The target is thioredoxin from Puccinia.

Target sequence: MRYNGLQQAFPSVSLENKPIVIEFWAAWCASCKHIGPTFEGLSDQWSHKLTFVLVDVDDKAFGFEFSRGHGVRAMPTFQIIVDGVKVSELVGADQEKLVRWLLDCFRV

Starting nanobody, numbered sequentially rather than by an antibody scheme: QVQLQESGGGLVQAGGSLRLSCAASGSSGIIKIMGWYRQAPGKQREFVAISYSDDTKYAGSVKGRFTISRDNAKNTVYLQMNSLEPEDTAVYYCNVLYNFDRYWGQGTQVTVSA

Predicted starting complex, target first:
């Protein structure tokens, strides 16, 4: 996953686009580094159903403005986006909460 | 398999109102993400409104005129369409996300005459 690839993850509204799971992170964020393997593991397991994206909140070309537009105030923040709509958000680096949060949103 | 049945479409004059319903069956629980999309002749299907838990979002072209609501006990989503314009003419589709899959209804025609 590339932290600058989000524009390709949000094409024009398409009925066949997979839901998007975004981690907003920063290089200075130690807890973001700790949760990274959990997020990557979820991506490995669910990428056939969901699109996983990393957004660097300090990236001046895209991530900074995108994160502000999404109301990101703390790192890490995770959001689930369906057809351009934020349907859920989780703040913090708790591995068990991240897994439960993702599964609960889609009723697995 | 989840099956979706839309109803409530029809012919209405500009300025009028319609209420669409979409009932979901075949799920084993409450469907948290339900929405409405529409397709006008010769155009791609476009987002209209989405309901997730206690939150909603609308396409800009319908905001203030359309209201999405839901009845979780019946796994049913509604679309109240007020102040209809001829540009709202389309087939309206219900969509749900359940167990990571998308399910679509057959569509209901809404025709708004001048």
């Amino acid at each position: 996953m590339r932290y600058n690839g989000l524009q390709q993850a949000f094409p024009s509204v398409s009925l066949e686009n997979k839901p998007i799971v975004i981690e907003f992170w920063a290089a200075w964020c130690a807890s973001c580094k700790h949760i990274g393997p959990t997020f990557e593991g979820l991506s490995d397991q669910w990428s056939h159903k969901l699109t996983f994206v990393l957004v660097d909140v300090d990236d001046k070309a895209f991530g900074f403005e995108f994160s502000r537009g999404h109301g990101v105030r703390a790192m890490p923040t995770f959001q689930i986006i369906v057809d351009g709509v934020k349907v859920s958000e989780l703040v913090g680096a708790d591995q068990e909460k991240l897994v439960r949060w993702l599964l609960d949103c889609f009723r697995v | 398999q989840v099956q979706l049945q839309e109803s409530g479409g029809g012919l209405v004059q500009a300025g009028g109102s319609l209420r669409l319903s979409c009932a979901a069956s075949g799920s084993s629980g409450i469907i948290k993400i339900m929405g409405w999309y529409r397709q006008a002749p010769g155009k791609q299907r476009e987002f209209v409104a989405i309901s997730y838990s206690d939150d909603t979002k609308y396409a800009g072209s319908v905001k203030g005129r359309f209201t999405i609501s839901r009845d979780n006990a019946k796994n049913t989503v509604y679309l109240q369409m007020n102040s209809l314009e001829p540009e709202d003419t389309a087939v309206y589709y219900c969509n749900v996300l359940y167990n990571f899959d998308r399910y679509w209804g057959q569509g209901t025609q809404v025709t708004v005459s001048a």

All structures and outcomes here were computed, so every gain or loss is a prediction and not a measured affinity.

## Round 1: positions 52, 100 and 102

Y52→G + F100→G + R102→L gave a large predicted loss. In the starting nanobody, Y52 in CDR2 hydrogen-bonded to the backbone of target K86 and lay against V87. In CDR3, F100 nestled among target W46, K49, L50 and F106, while R102 formed a salt bridge with target D83. With both rings and the charge removed, the variant could not be placed reliably, and the blame could not be divided.

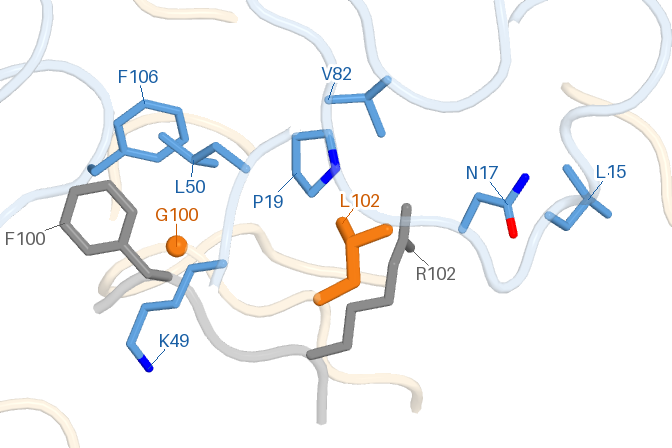
F100→G and R102→L near target L15, K49, L50 and F106, with old side chains gray, new ones orange and target residues blue. The close-ups each come from a single predicted structure, whose polar contacts are dashed; the description keeps to bonds found in a majority of the models.

## Round 2: positions 32, 33 and 99

With K32→M + I33→T + N99→Y, predicted affinity fell sharply. In CDR1, K32 had hydrogen-bonded to the backbone of target D104, and I33 had rested on target F106. N99 in CDR3 had paired its backbone with that of F106. No dependable complex emerged to show which change mattered.

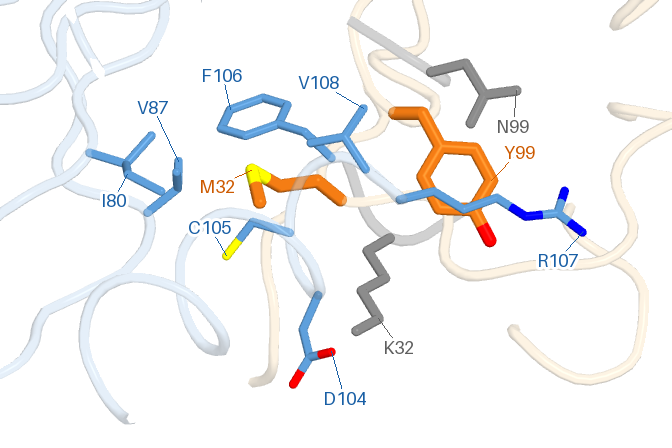
K32→M and N99→Y beside target D104, C105, F106 and R107.

## Round 3: position 99

N99→M was a better predicted binder and became the parent sequence. The backbone hydrogen bond to target F106 survived, and the methionine added contact with target V108. A flexible, nonpolar side chain probably suited that valine better than a short amide did. Binder K32 lost its bond to the backbone of target D104, though it now formed a salt bridge with the side chain.

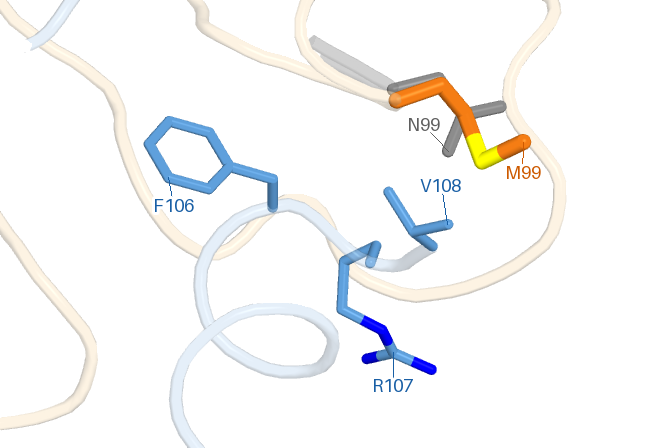
N99→M next to target F106, R107 and V108.

## Round 4: position 102

R102→W scored far below the parent sequence. The tryptophan lay against target V82 and hydrogen-bonded to the backbone of N17, but the salt bridge to D83 was gone. Binder I33 also came away from target F106, and framework Y37 from target L15. The new contacts apparently could not replace a charge pair that helped seat the nanobody.

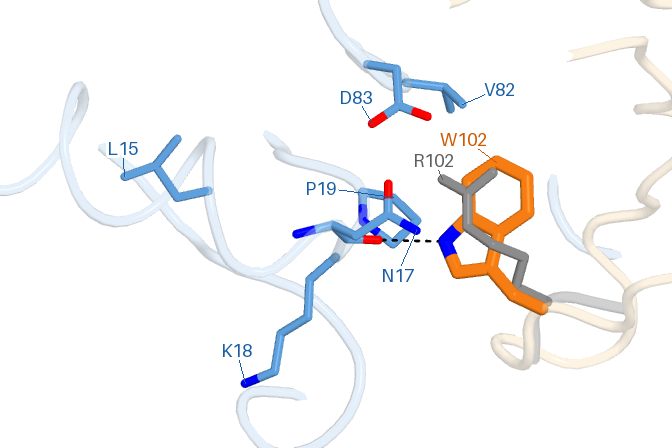
R102→W among target L15, N17, V82 and D83.

## Round 5: position 100

Predicted affinity decreased steeply with F100→I. In the parent sequence, the ring reached target W46, K49, L50, L103, F106 and V108. Isoleucine no longer reached L103 or V108, and contact with target R107 passed from binder K32 to M99. Being hydrophobic was seemingly not enough, as the pocket appeared to need the ring's length and flat shape.

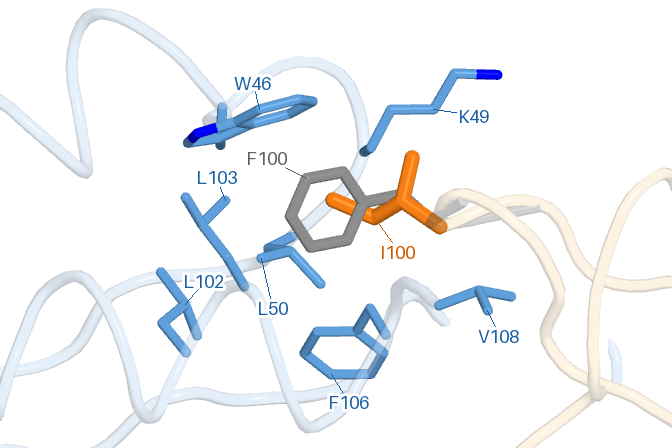
F100→I amid target W46, K49, L50, L103, F106 and V108.

## Round 6: position 32

K32→R left predicted affinity essentially unchanged and was not kept. Like lysine, arginine formed a salt bridge with target D104 and lay along R107. It added a hydrogen bond to the D104 backbone and contact with C105, but also brought its positive charge close to R107, which may have offset those additions.

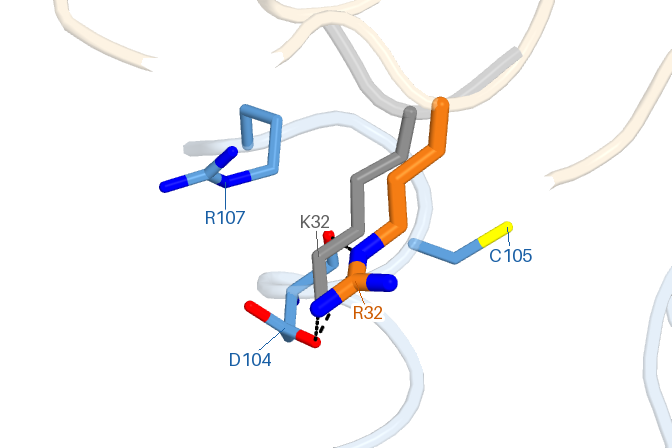
K32→R facing target D104, C105 and R107.

## Round 7: position 29

G29→K brought a predicted gain and joined M99 in the parent sequence. This CDR1 glycine had made no lasting contact, whereas lysine lay against target R107 and hydrogen-bonded to its backbone. Although both residues are positive, a long side chain can offer its aliphatic stem for packing while its tip finds a backbone carbonyl, which may explain the benefit.

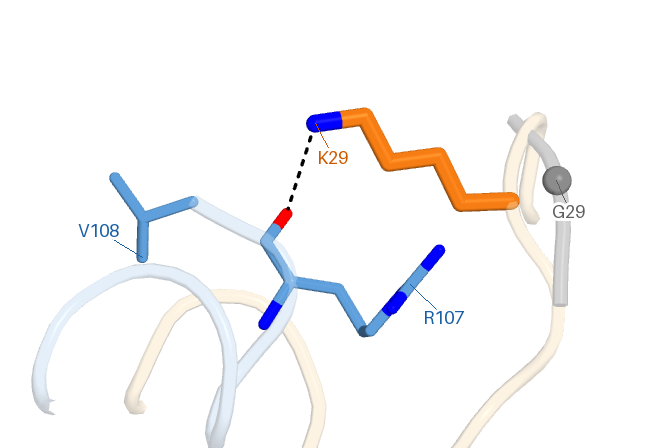
G29→K alongside target R107 and V108.

## Round 8: positions 29, 50 and 100

K29→Q + I50→L + F100→R made a much poorer predicted binder, with no trustworthy placement on the target. K29 had held target R107, I50 in CDR2 had covered target V82 and V85, and F100 had filled its pocket. A charge in that largely nonpolar pocket, beside target K49, was the likeliest problem, although it was not tested alone.

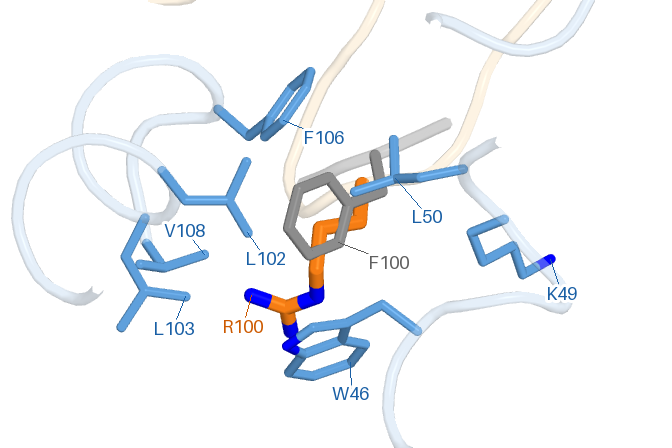
F100→R near target W46, K49, L50 and F106.

## Round 9: positions 29, 33 and 50

For K29→E + I33→V + I50→L, the predicted loss was large. Glutamate swapped lysine's contacts with target R107 for a salt bridge, and leucine still covered target V82 and V85. The shorter valine, however, left target F106 and only grazed V82. That lost packing was a plausible cause, though the substitutions could not be separated, and the new charge pair did not rescue the combination.

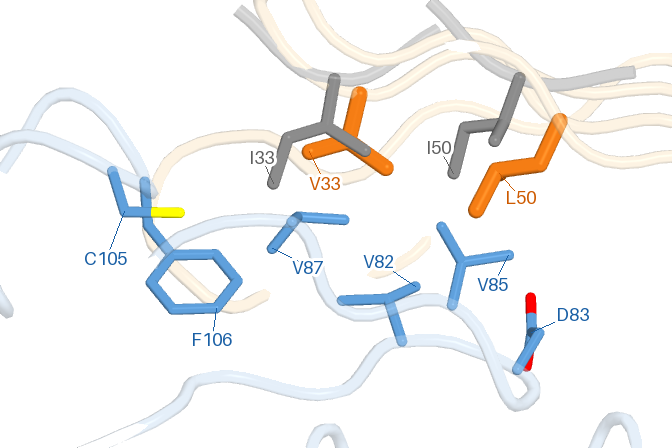
I50→L and I33→V near target V82, V85, V87 and F106.

## Round 10: position 102

Predicted affinity fell with R102→V. Arginine had paired with target D83 and hydrogen-bonded to the backbone of L15, while valine made no persistent contact. As with tryptophan, binder I33 and Y37 lost their packing on target F106 and L15, and this time framework F47 also left target V85. The arginine therefore seemed to steady contacts well beyond its own.

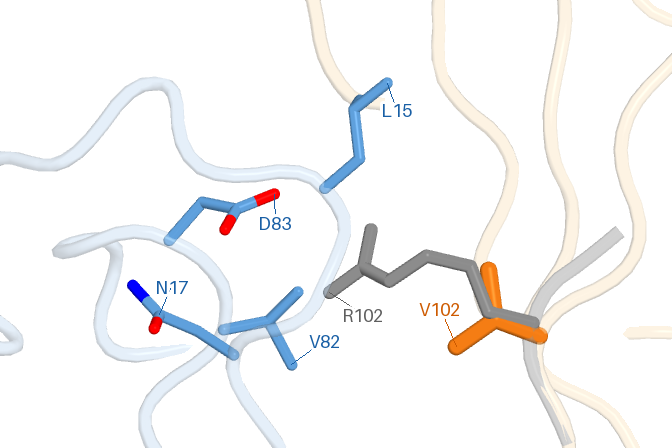
R102→V opposite target L15, N17, V82 and D83.

## Round 11: positions 50, 100 and 101

I50→D + F100→W + D101→E scored well below the parent sequence, a large drop, and yielded no credible complex. I50 had faced target V82 and V85, unpromising neighbours for a carboxylate. Tryptophan may have been too bulky for the F100 pocket, and glutamate lengthened the CDR3 side chain that had paired with target K49. Any of these could have contributed.

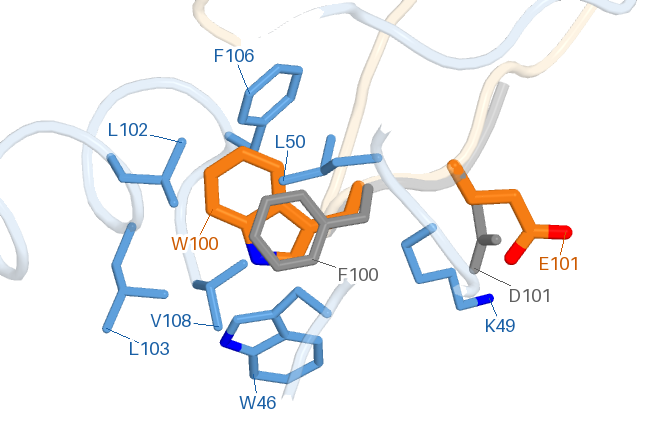
F100→W and D101→E, with the variant laid onto the parent sequence's pose, near target W46, K49, L50 and F106.

## Round 12: positions 32, 52 and 97

With K32→R + Y52→F + L97→Y, predicted affinity rose, and all three entered the parent sequence. R32 kept the salt bridge to target D104. Y52 had by now been lying on target V85 and V87, and phenylalanine instead met V87, S88 and C105. In CDR3, tyrosine covered target P19, V82 and F106, just as leucine had.

Nearby, binder I50 shifted from target V85 to V87 and binder K57 gained a hydrogen bond to the backbone of target K86, while K29 lost its bond to target R107. A better fit along the target strand may have helped, but no single substitution could be credited.

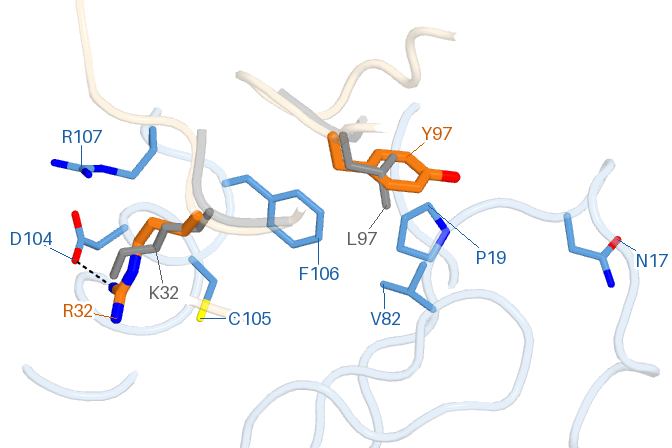
K32→R and L97→Y near target P19, V82, D104, F106 and R107.

## Round 13: position 100

F100→G caused a large predicted loss. Glycine merely brushed target K49 and F106, leaving the pocket empty and probably making the loop floppier. Binder R32 gained packing on target D104 and C105, while K57 lost its bond to target K86. This substitution alone could have accounted for the result of round 1.

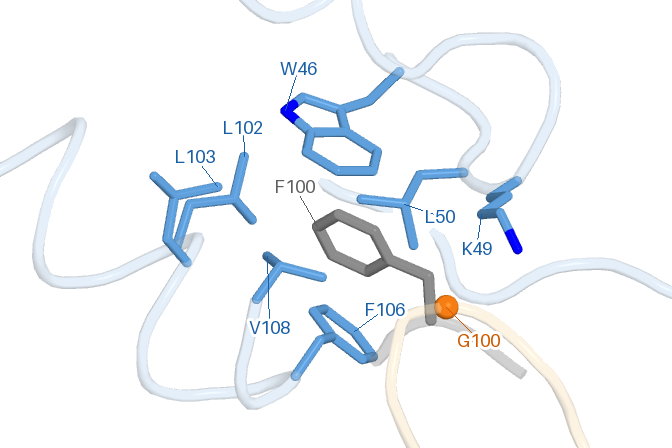
F100→G at the pocket lined by target W46, K49, L50, L103 and F106.

## Round 14: position 32

R32→K scored level with the parent sequence, so arginine stayed. Both side chains paired with target D104 and lay near R107, while binder I50 and F52 shuffled their contacts toward target V85. The two bases again looked interchangeable, suggesting that the predicted gain in round 12 came from F52, Y97 or both.

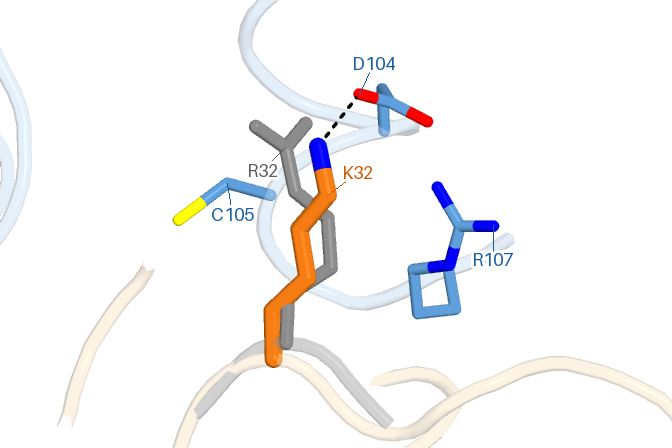
R32→K beside target D104, C105 and R107.

## Round 15: position 100

Predicted affinity dropped heavily with F100→E, and the model found no convincing pose. Target K49 might have offered the glutamate a partner, but the ring's other neighbours, including W46, L50, L103 and F106, were nonpolar. Burying a carboxylate among them would presumably cost more than a charge pair could repay.

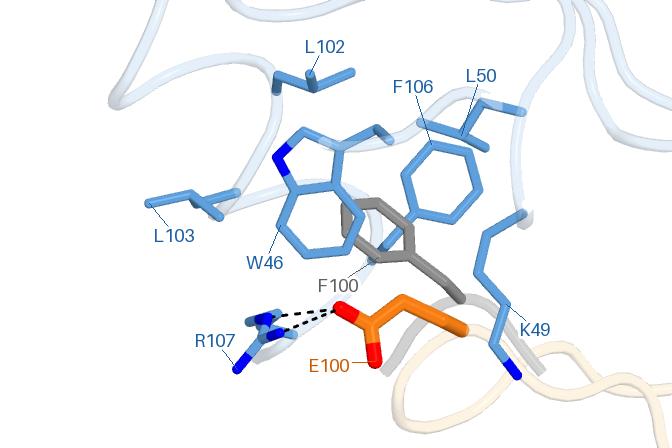
F100→E near target W46, K49, L50, L103 and F106.

## Round 16: position 30

I30→M made no appreciable predicted difference and was not carried forward. Either residue at this CDR1 position hydrogen-bonded to target R107 through its own backbone, which probably explains why the side chain mattered little.

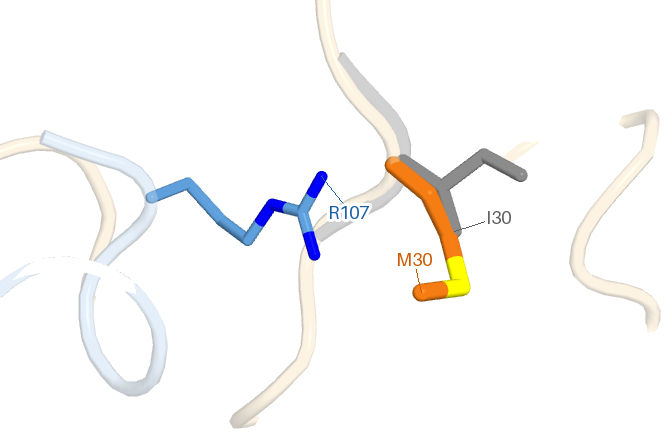
I30→M next to target R107.

## Round 17: position 33

I33→T was a far poorer predicted binder. Threonine lost the packing on target F106 and only skimmed C105, and a new contact between binder R32 and C105 did not compensate. Like valine in round 9, it is branched but shorter than isoleucine, so reach seemed important, with its polar hydroxyl perhaps a further handicap.

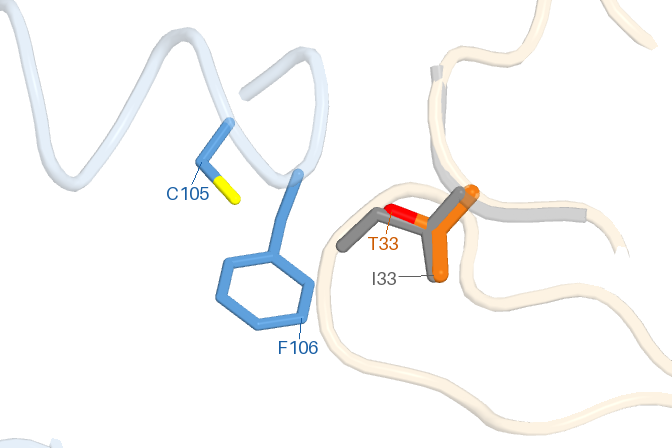
I33→T near target C105 and F106.

## Round 18: positions 50, 97 and 102

I50→L + Y97→A + R102→Y produced a large decrease in predicted affinity, with no reliable pose. I50 had rested on target V82 and V87, Y97 had covered target P19, V82 and F106, and R102 had paired with target D83. Losing that salt bridge had been costly before, and alanine probably left a gap. Leucine at position 50 was never tested alone, so its effect remained unknown.

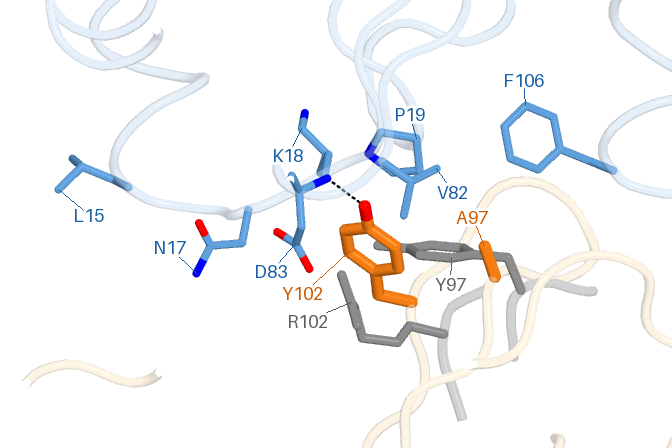
R102→Y and Y97→A near target L15, P19, V82, D83 and F106.

## The resulting design

The best design was the parent sequence from round 12, carrying G29→K + K32→R + Y52→F + L97→Y + N99→M. It scored far above the starting nanobody, and its interface was predicted with confidence.

Its sequence: QVQLQESGGGLVQAGGSLRLSCAASGSSKIIRIMGWYRQAPGKQREFVAISFSDDTKYAGSVKGRFTISRDNAKNTVYLQMNSLEPEDTAVYYCNVYYMFDRYWGQGTQVTVSA

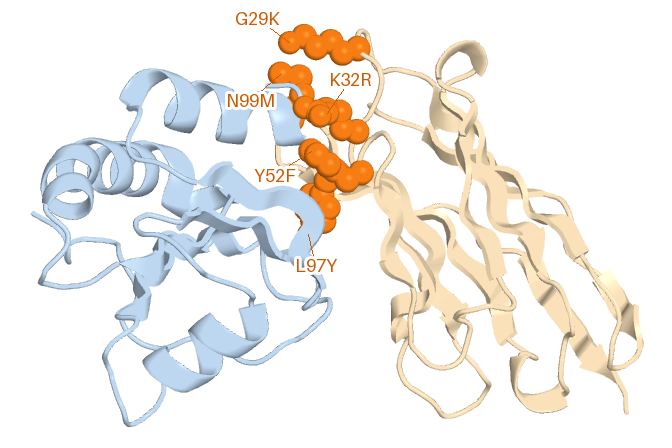
The whole final complex, with the target pale blue, the binder pale orange and side chains that differ from the start as orange spheres.

The predictions favored a hydrophobic core around target F106. Binder position 100 needed phenylalanine in the pocket of target W46, L50, L103 and F106, and position 33 needed isoleucine's reach to F106. Methionine at 99 added packing on target V108 while keeping the backbone pairing. Aromatics at 52 and 97 were favored as a pair, flanking I50 over target V82 and V87.

Around that core, the predictions favored arginine at binder position 102 for target D83, either lysine or arginine at 32 for target D104, and lysine at 29 along target R107. Binder D101 paired with target K49, and framework Y37, R45 and W104 covered target L15, though none was tested alone. Position 30 tolerated methionine. The changes to avoid were a smaller or charged residue at 100, a shorter or polar one at 33, and an uncharged one at 102, even when it brought new contacts.